Researcher: The target is an ArsR family transcriptional regulator from Actinomycetes, and the binder is a nanobody, numbered sequentially along its chain.

Target: MLKAFADPARLRLLSLIQSAPEGEVSVSDLTAPLGLSQPTVSHHLRILTEAGLIERDKRGVWAYYRIVPSAIAAIADLLTPPRKRATKKAR

Starting design: QVQLQESGGGLVQPGGSLRLSCAASGSTISFDSMGWYRQAPGKQRELVAAIFDDGSTNYADSVKGRFTISRDNAKNTVYLQMNSLKPEDTAVYYCTAISSGLYIWYWGQGTQVTVSS

Structure prediction before any mutation:
Amino acid sequence: MLKAFADPARLRLLSLIQSAPEGEVSVSDLTAPLGLSQPTVSHHLRILTEAGLIERDKRGVWAYYRIVPSAIAAIADLLTPPRKRATKKAR
Amino acid sequence: QVQLQESGGGLVQPGGSLRLSCAASGSTISFDSMGWYRQAPGKQRELVAAIFDDGSTNYADSVKGRFTISRDNAKNTVYLQMNSLKPEDTAVYYCTAISSGLYIWYWGQGTQVTVSS
């Protein structure tokens, strides 16, 4: 179950999906940001889908992926760095 | 908030050249990568080129040898030199950037490139 988070590439994929236009991406959208091949991106997306973190939506000839709404809070907590004041002076 | 602003699009004849620019403003954050995507009507969005903070690049096969991506890290600006333009390069071109650390994906509003005689 935590296997979905064991690879840094999958955490990066989740952040990219969350911040993409309309909260959705295709496989081809993701290859360049990660420097990964399309088969490798598809492999990671399959793992995330099987873990229930993202879902696939086929629209005509295209497939898009989005974060499962019930998983959003858990993913947001994972992607949020530990509480720390960025750029703070001793105050 | 980070904002991406594209410029340099327009109408050009086949075989011509254009240079796109995109500046990130509103923050001084570092970007792991900057890049360009394009979308023609009725087609899926596709990568054109990406450039990473270490200077490495990734190009779509359809543009290799014709397009060159570069970046100026001090200005948080990415450029796309497009040479030998073809009608199939006609699309809206989107600037993108990915923040270091958090991998937040920023997208511009797009600039139209039209290659037509």

How does the nanobody sit?

Modeller: Its CDR3 lies against the target's helices, with binder Ile98 on target Leu16 and Pro33, Tyr103 on Arg12, and Trp105 spanning Leu16, Ser19, Ala20, Asp29 and Pro33. In the framework, Tyr37 and Arg45 hold target Asp29, the arginine through a salt bridge. Every structure and outcome here is a computed prediction rather than a laboratory measurement.

Researcher: Take F52L+I98L. Binder Phe52 in CDR2 grazes target Ala32, Pro33 and Gly35, while Ile98 rests on Leu16 and Pro33. Which way does predicted affinity shift?

Modeller: Downward; it likely drops, so the starting design stays. Both leucines keep the old contacts, but binder Leu102 leaves target Pro81 and Trp105 stops packing against Ser19. The altered shapes may unsettle CDR3, though neither substitution can be singled out.

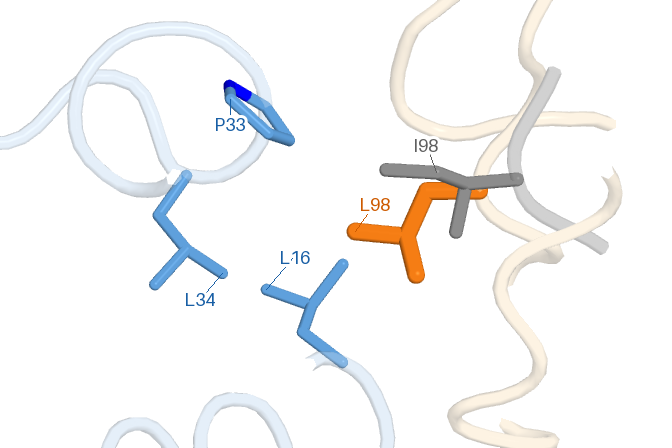
I98L beside target Leu16, Pro33 and Leu34, with the old side chain gray, the new one orange and target residues blue. These views use one predicted model apiece and draw its polar contacts as dashes; the text counts only contacts that most of the models share.

Researcher: Would I98Y+I104V change binding? Ile98 sits on target Leu16 and Pro33, and Ile104, also in CDR3, skims Ser15 and Ser19.

Modeller: Yes, it is predicted to bind more strongly, and becomes the running best. Tyr98 lies against target Arg12, Leu16 and Leu34 and hydrogen-bonds to Ser15, while Val104 stays peripheral. Binder Leu102 and Tyr103 lose their backbone bonds to Ser15, but Ser33, Phe52 and Ser100 gain contacts. Tyrosine plausibly suits leucines bordered by a serine, although it isn't tested alone here.

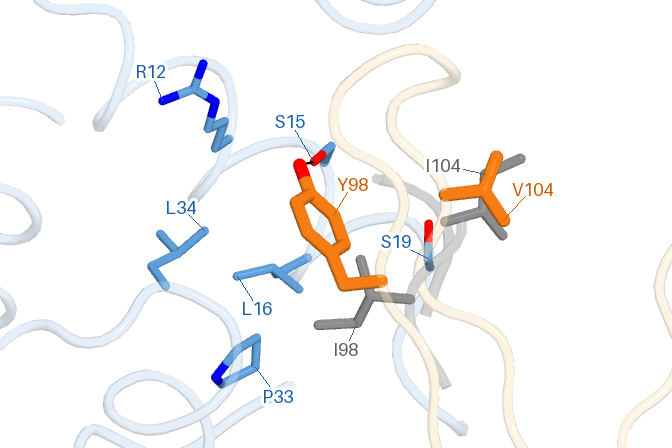
I98Y+I104V with target Arg12, Ser15, Leu16, Ser19 and Leu34.

Researcher: Sort A50P+Y103V: stronger, weaker or no change? Ala50 in CDR2 just brushes target Ala32, and Tyr103 covers Leu11, Arg12, Ser15 and Leu79.

Modeller: A much weaker binder in the prediction, with no reliable placement on the target. Valine may be too short to cover that patch, and proline could distort the binder strand at position 50.

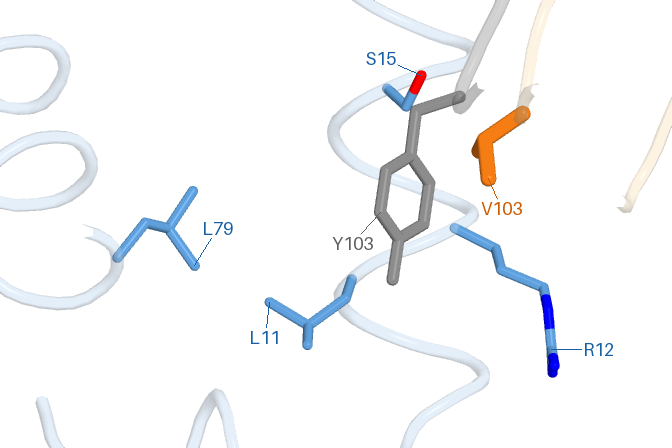
Y103V near target Leu11, Arg12, Ser15 and Leu79.

Researcher: Suppose N58K+Y103R is introduced. Asn58 in CDR2 has only a glancing contact with target Ala32, and Tyr103 occupies the patch between Leu11 and Leu79. What happens?

Modeller: Probably little change, so the running best stands. Lys58 bonds to the backbone of target Thr31, and Arg103 to that of Leu78 while leaning on Leu79. These gains may offset the lost tyrosine packing and the contacts dropped by binder Arg45, Tyr98 and Leu102.

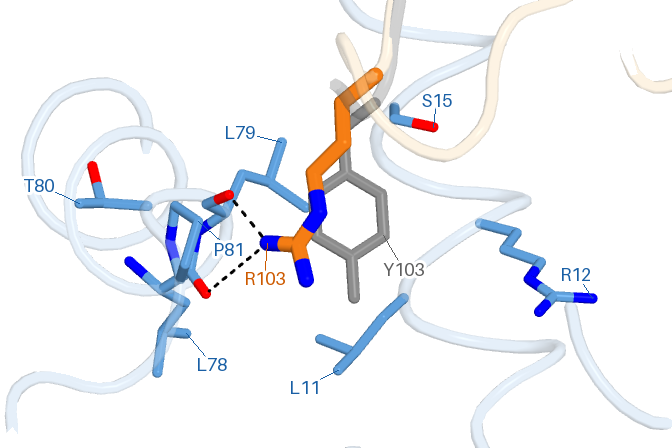
Y103R among target Leu11, Arg12, Leu78 and Leu79.

Researcher: Give me a call on Y103R+V104D: keep, cut or indifferent? Tyr103 covers that same patch, and Val104 lightly touches target Ser19.

Modeller: Cut; predicted binding worsens sharply, and no convincing complex forms. Arg103 is tolerated alongside Lys58, so I suspect Asp104, whose charge would be costly to shield from water. The absence of Lys58 could also matter.

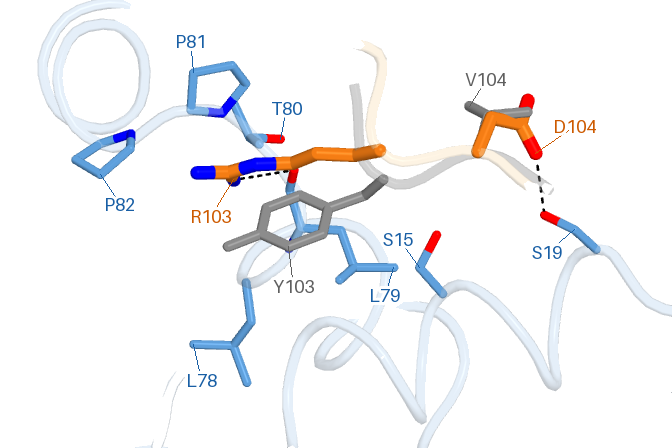
Y103R+V104D with target Ser15, Ser19, Leu78 and Leu79.

Researcher: Is F52R an upgrade? In the running best, Phe52 rests against target Ala32 and Gly35.

Modeller: Yes, a large predicted upgrade, and the new running best. Arg52 keeps the Gly35 contact and hydrogen-bonds to the backbone of Ala32, which binder Asn58 now packs against. Binder Ser33 loses its bond to target Pro33, and Leu102 leaves Pro81. Carbonyls are often exposed where a helix ends, and arginine probably supplies the donor that phenylalanine lacks.

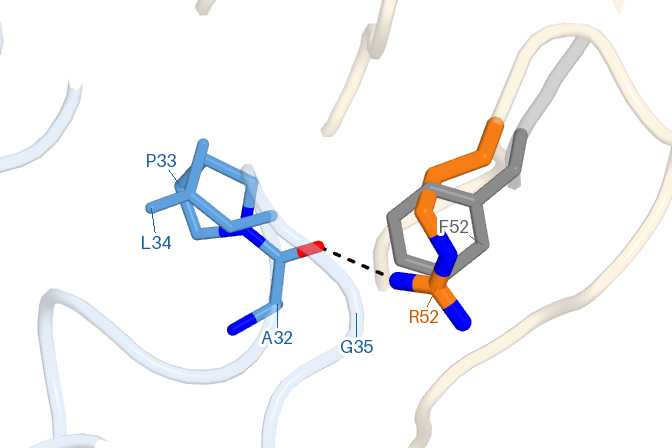
F52R beside target Ala32, Pro33, Leu34 and Gly35.

Researcher: Predict the direction for R52N, given that Arg52 bonds to the target's Ala32 backbone and touches Gly35.

Modeller: Steeply downward; affinity likely drops. The binder shifts, putting Asn52 against target Pro81, and binder Ser33, Tyr37 and Asn58 lose their packing on Pro33, Asp29 and Ala32. Asparagine can donate hydrogen bonds too, but presumably lacks the reach.

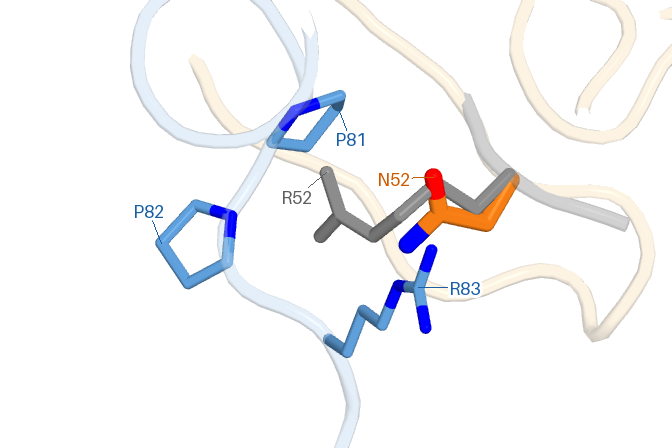
R52N with target Pro81, Pro82 and Arg83, the old binder laid onto the new pose.

Researcher: Would Y103I+W105V bind any differently? Tyr103 covers target Leu11, Arg12, Ser15 and Leu79. Trp105 lies across Leu16, Ala20, Asp29 and Pro33, with a backbone bond to Ser19.

Modeller: Yes, far more weakly by prediction, and without a dependable pose. Two broad rings give way to small branched side chains, probably leaving both surfaces poorly covered. This variant cannot apportion the loss.

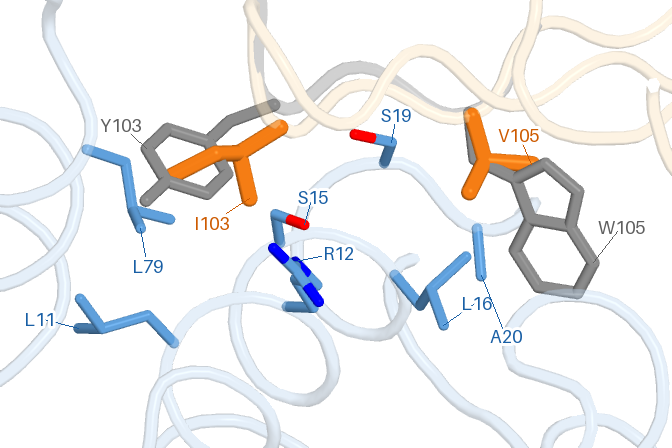
Y103I+W105V laid onto the earlier design's pose, with target Leu11, Arg12, Leu16, Ala20 and Leu79.

Researcher: Which bin takes R52F+Y98I? Arg52 holds target Ala32 and Gly35, while Tyr98 bonds to Ser15 and touches Leu16 and Leu34.

Modeller: Weaker binder, by a wide predicted margin. Phe52 only grazes target Ala32 and Pro33, and Ile98 returns to Leu16 and Pro33. The CDR3 backbone bonds to Ser15 reappear, but apparently cannot replace what arginine and tyrosine provide. This is the starting design plus Val104, which suggests valine alone offers little.

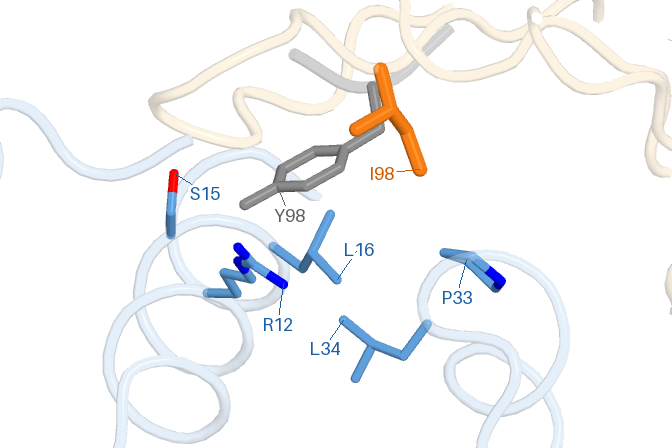
Y98I near target Ser15, Leu16, Pro33 and Leu34.

Researcher: Suppose W105M goes in, replacing the ring that spans target Leu16, Ala20, Asp29 and Pro33. What happens to binding?

Modeller: It would probably weaken a great deal. Met105 keeps Leu16, Pro33 and the backbone bond to Ser19, but misses Ala20 and Asp29. Binder Gln44 also trades target Tyr64 for Ser26. Hydrophobicity alone seems insufficient here; the breadth of tryptophan's ring likely matters.

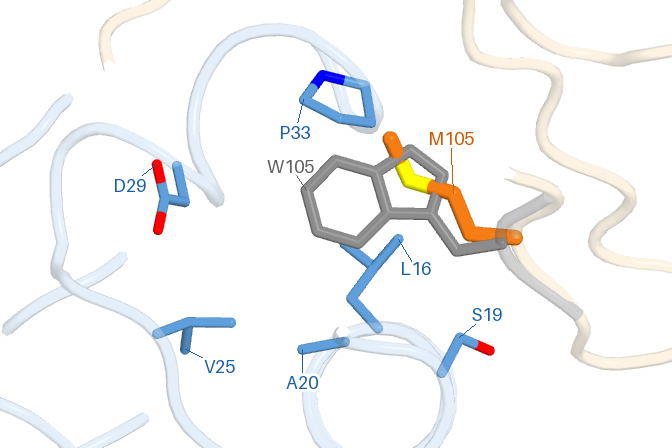
W105M among target Leu16, Ser19, Ala20, Asp29 and Pro33.

Researcher: Keep, cut or indifferent on Y98Q? Tyr98 bonds to target Ser15 and sits against Leu16 and Leu34.

Modeller: Cut; modelled binding is much worse, and the placement becomes uncertain. Glutamine could in principle bond to a serine, but likely offers the leucines too little nonpolar surface.

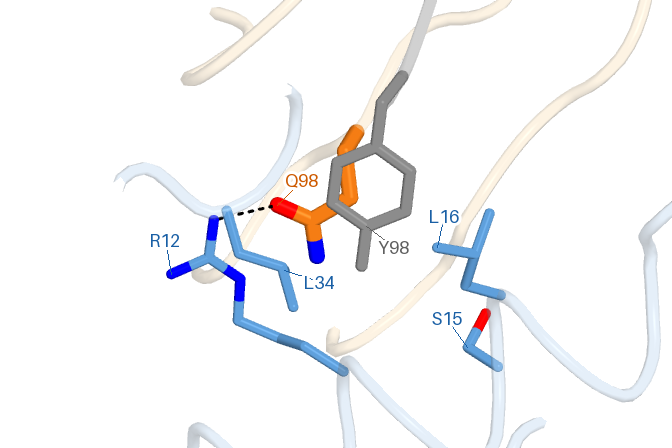
Y98Q with target Arg12, Ser15, Leu16 and Leu34.

Researcher: Is S33G an upgrade? The binder's Ser33, in CDR1, nestles against the target's Pro33.

Modeller: No, a large predicted downgrade. Gly33 makes no consistent contact, and binder Arg52 loses its bond to target Ala32. The serine may help position that arginine, or glycine may loosen the loop.

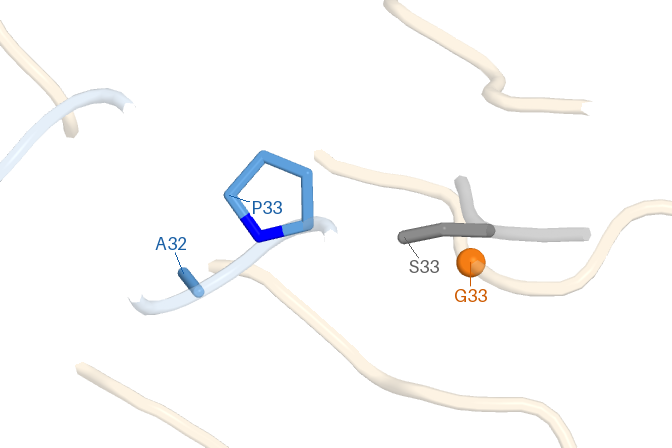
S33G next to target Ala32 and Pro33.

Researcher: Which way does affinity move with Y103I alone? The tyrosine covers target Leu11, Arg12, Ser15 and Leu79.

Modeller: Strongly downward in the prediction, with no trustworthy pose. So this substitution does harm even with Trp105 intact. Isoleucine is hydrophobic, but probably too short to reach across the patch.

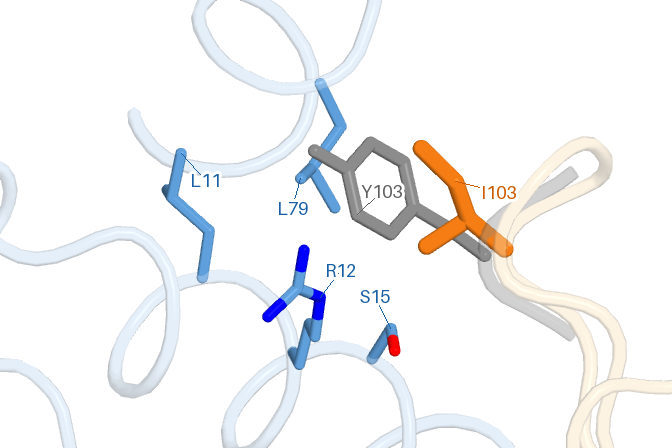
Y103I near target Leu11, Arg12, Ser15 and Leu79.

Researcher: Would Y103W, replacing the same tyrosine between target Leu11 and Leu79, change binding?

Modeller: No, predicted binding is essentially the same, and Tyr103 stays. Trp103 covers the same residues and adds a hydrogen bond to the Leu79 backbone. A large ring seems to suffice, and the extra bond may simply replace one with water.

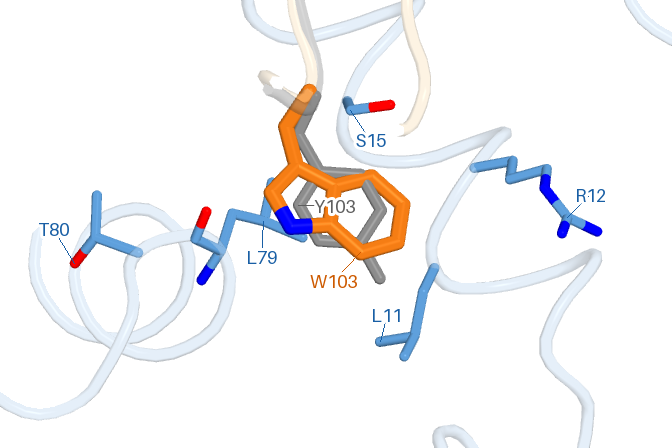
Y103W with target Leu11, Arg12, Ser15, Leu79 and Thr80.

Researcher: Sort Y98D for me. The tyrosine lies on target Leu16 and Leu34 and bonds to Ser15.

Modeller: A far weaker predicted binder, with no credible docking. Despite target Arg12 nearby, aspartate probably loses the ring's packing and puts a charge against the leucines.

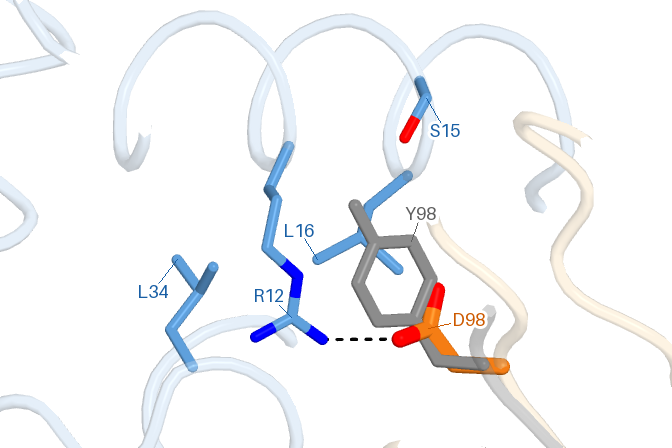
Y98D beside target Arg12, Ser15, Leu16 and Leu34.

Researcher: What would S33G+Y98F do? Binder Ser33 touches target Pro33, and Tyr98 contacts Ser15, Leu16 and Leu34.

Modeller: Binding would probably weaken greatly, and the pose is no longer well defined. S33G is already damaging alone, though it retains a pose. That hints that the hydroxyl of Tyr98 helps, but phenylalanine isn't tested separately.

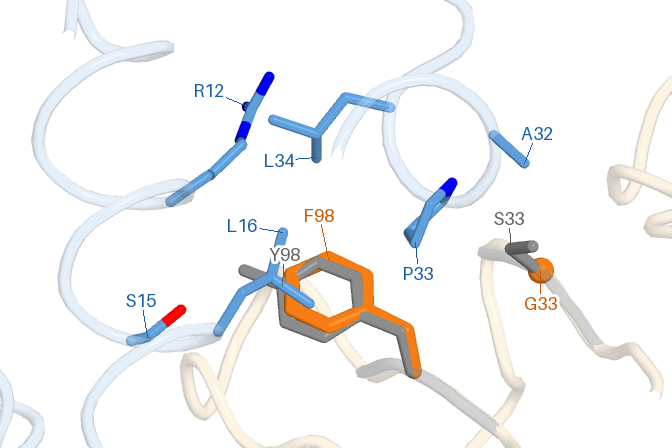
S33G+Y98F laid onto the earlier design's pose, with target Ser15, Leu16, Ala32, Pro33 and Leu34.

Researcher: What is the call on S33H+S100T? Binder Ser33 meets target Pro33, and Ser100 in CDR3 meets Arg12.

Modeller: Cut; computed binding falls a long way. Thr100 keeps Arg12, and His33 touches both Ala32 and Pro33. However, binder Arg52, Asn58 and Tyr98 lose their packing on target Gly35, Ala32 and Leu34. Histidine may crowd its neighbours, though threonine could share the blame.

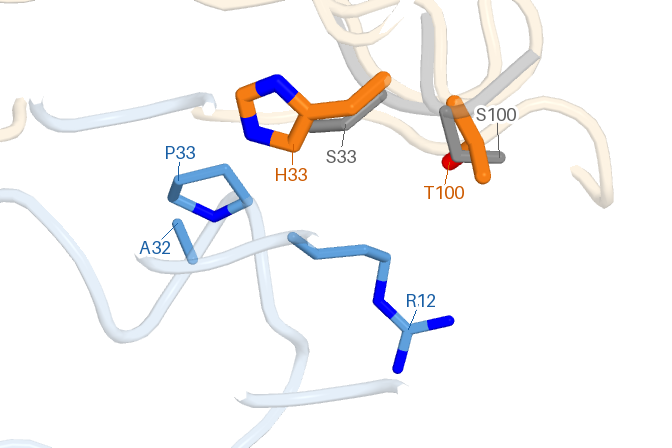
S33H+S100T with target Arg12, Ala32 and Pro33.

Researcher: Is R52K+Y98E an upgrade? Arg52 engages target Ala32 and Gly35, and Tyr98 engages Ser15, Leu16 and Leu34.

Modeller: No, a severe predicted downgrade, with no settled binding mode. Glutamate likely suits the leucines as poorly as glutamine and aspartate do, so this says little about whether lysine can replace arginine.

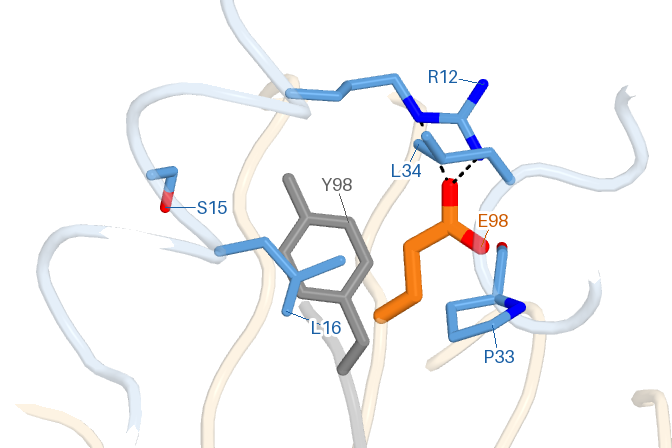
Y98E near target Arg12, Ser15, Leu16, Pro33 and Leu34.

Researcher: Predict the direction for G101A+Y103W. Gly101 in CDR3 hardly reaches target Pro81, and Tyr103 covers Leu11, Arg12, Ser15 and Leu79.

Modeller: Neither direction; affinity is likely unchanged, and the running best stays. Trp103 again covers the patch and bonds to the Leu79 backbone. Ala101 still only skims Pro81, so its methyl seems to add little.

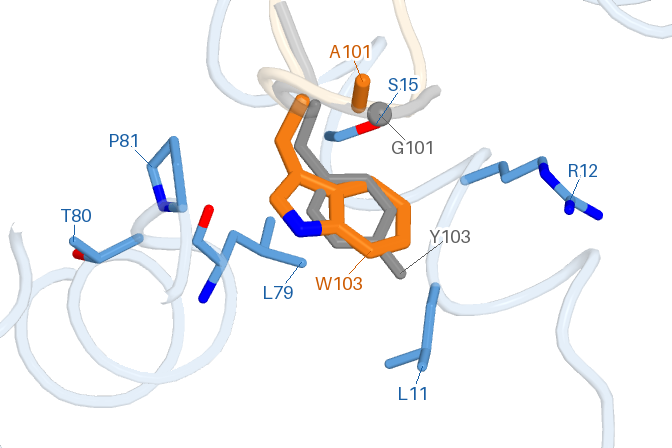
G101A+Y103W with target Leu11, Arg12, Ser15, Leu79 and Pro81.

Researcher: Which design comes out best overall?

Modeller: The one carrying F52R+I98Y+I104V. It is predicted to bind far better than the starting design, with a confidently modelled interface.

Final design: QVQLQESGGGLVQPGGSLRLSCAASGSTISFDSMGWYRQAPGKQRELVAAIRDDGSTNYADSVKGRFTISRDNAKNTVYLQMNSLKPEDTAVYYCTAYSSGLYVWYWGQGTQVTVSS

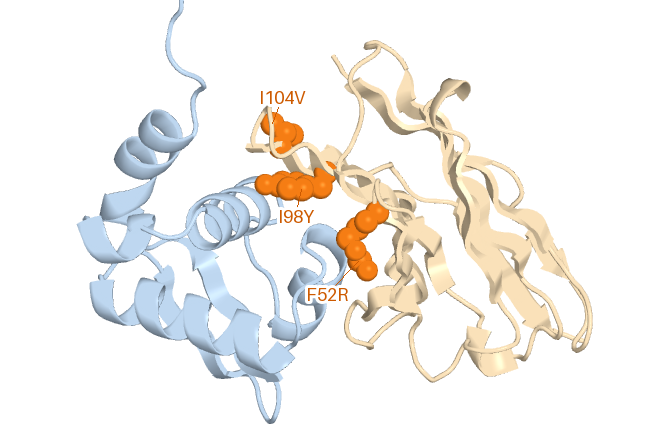
The whole final complex, target pale blue and binder pale orange, with side chains that differ from the start as orange spheres.

Researcher: What does this target want from a binder?

Modeller: The predictions favor large CDR3 rings on its helices: tyrosine at binder position 98 to cover target Leu16 and Leu34 and bond to Ser15, tyrosine or tryptophan at 103 between Leu11 and Leu79, and tryptophan at 105 across Leu16, Ala20, Asp29 and Pro33. At binder position 52 they favor arginine, a long donor that reaches the target's Ala32 backbone, with serine retained at binder position 33. Framework Tyr37 and Arg45 hold target Asp29, though no substitution tests them.

They disfavor glutamine or acids at 98, short branched side chains at 103, smaller residues at 105, asparagine at 52 and glycine at 33. Histidine at 33, proline at 50 and aspartate at 104 are also suspect, but each appears only alongside another substitution.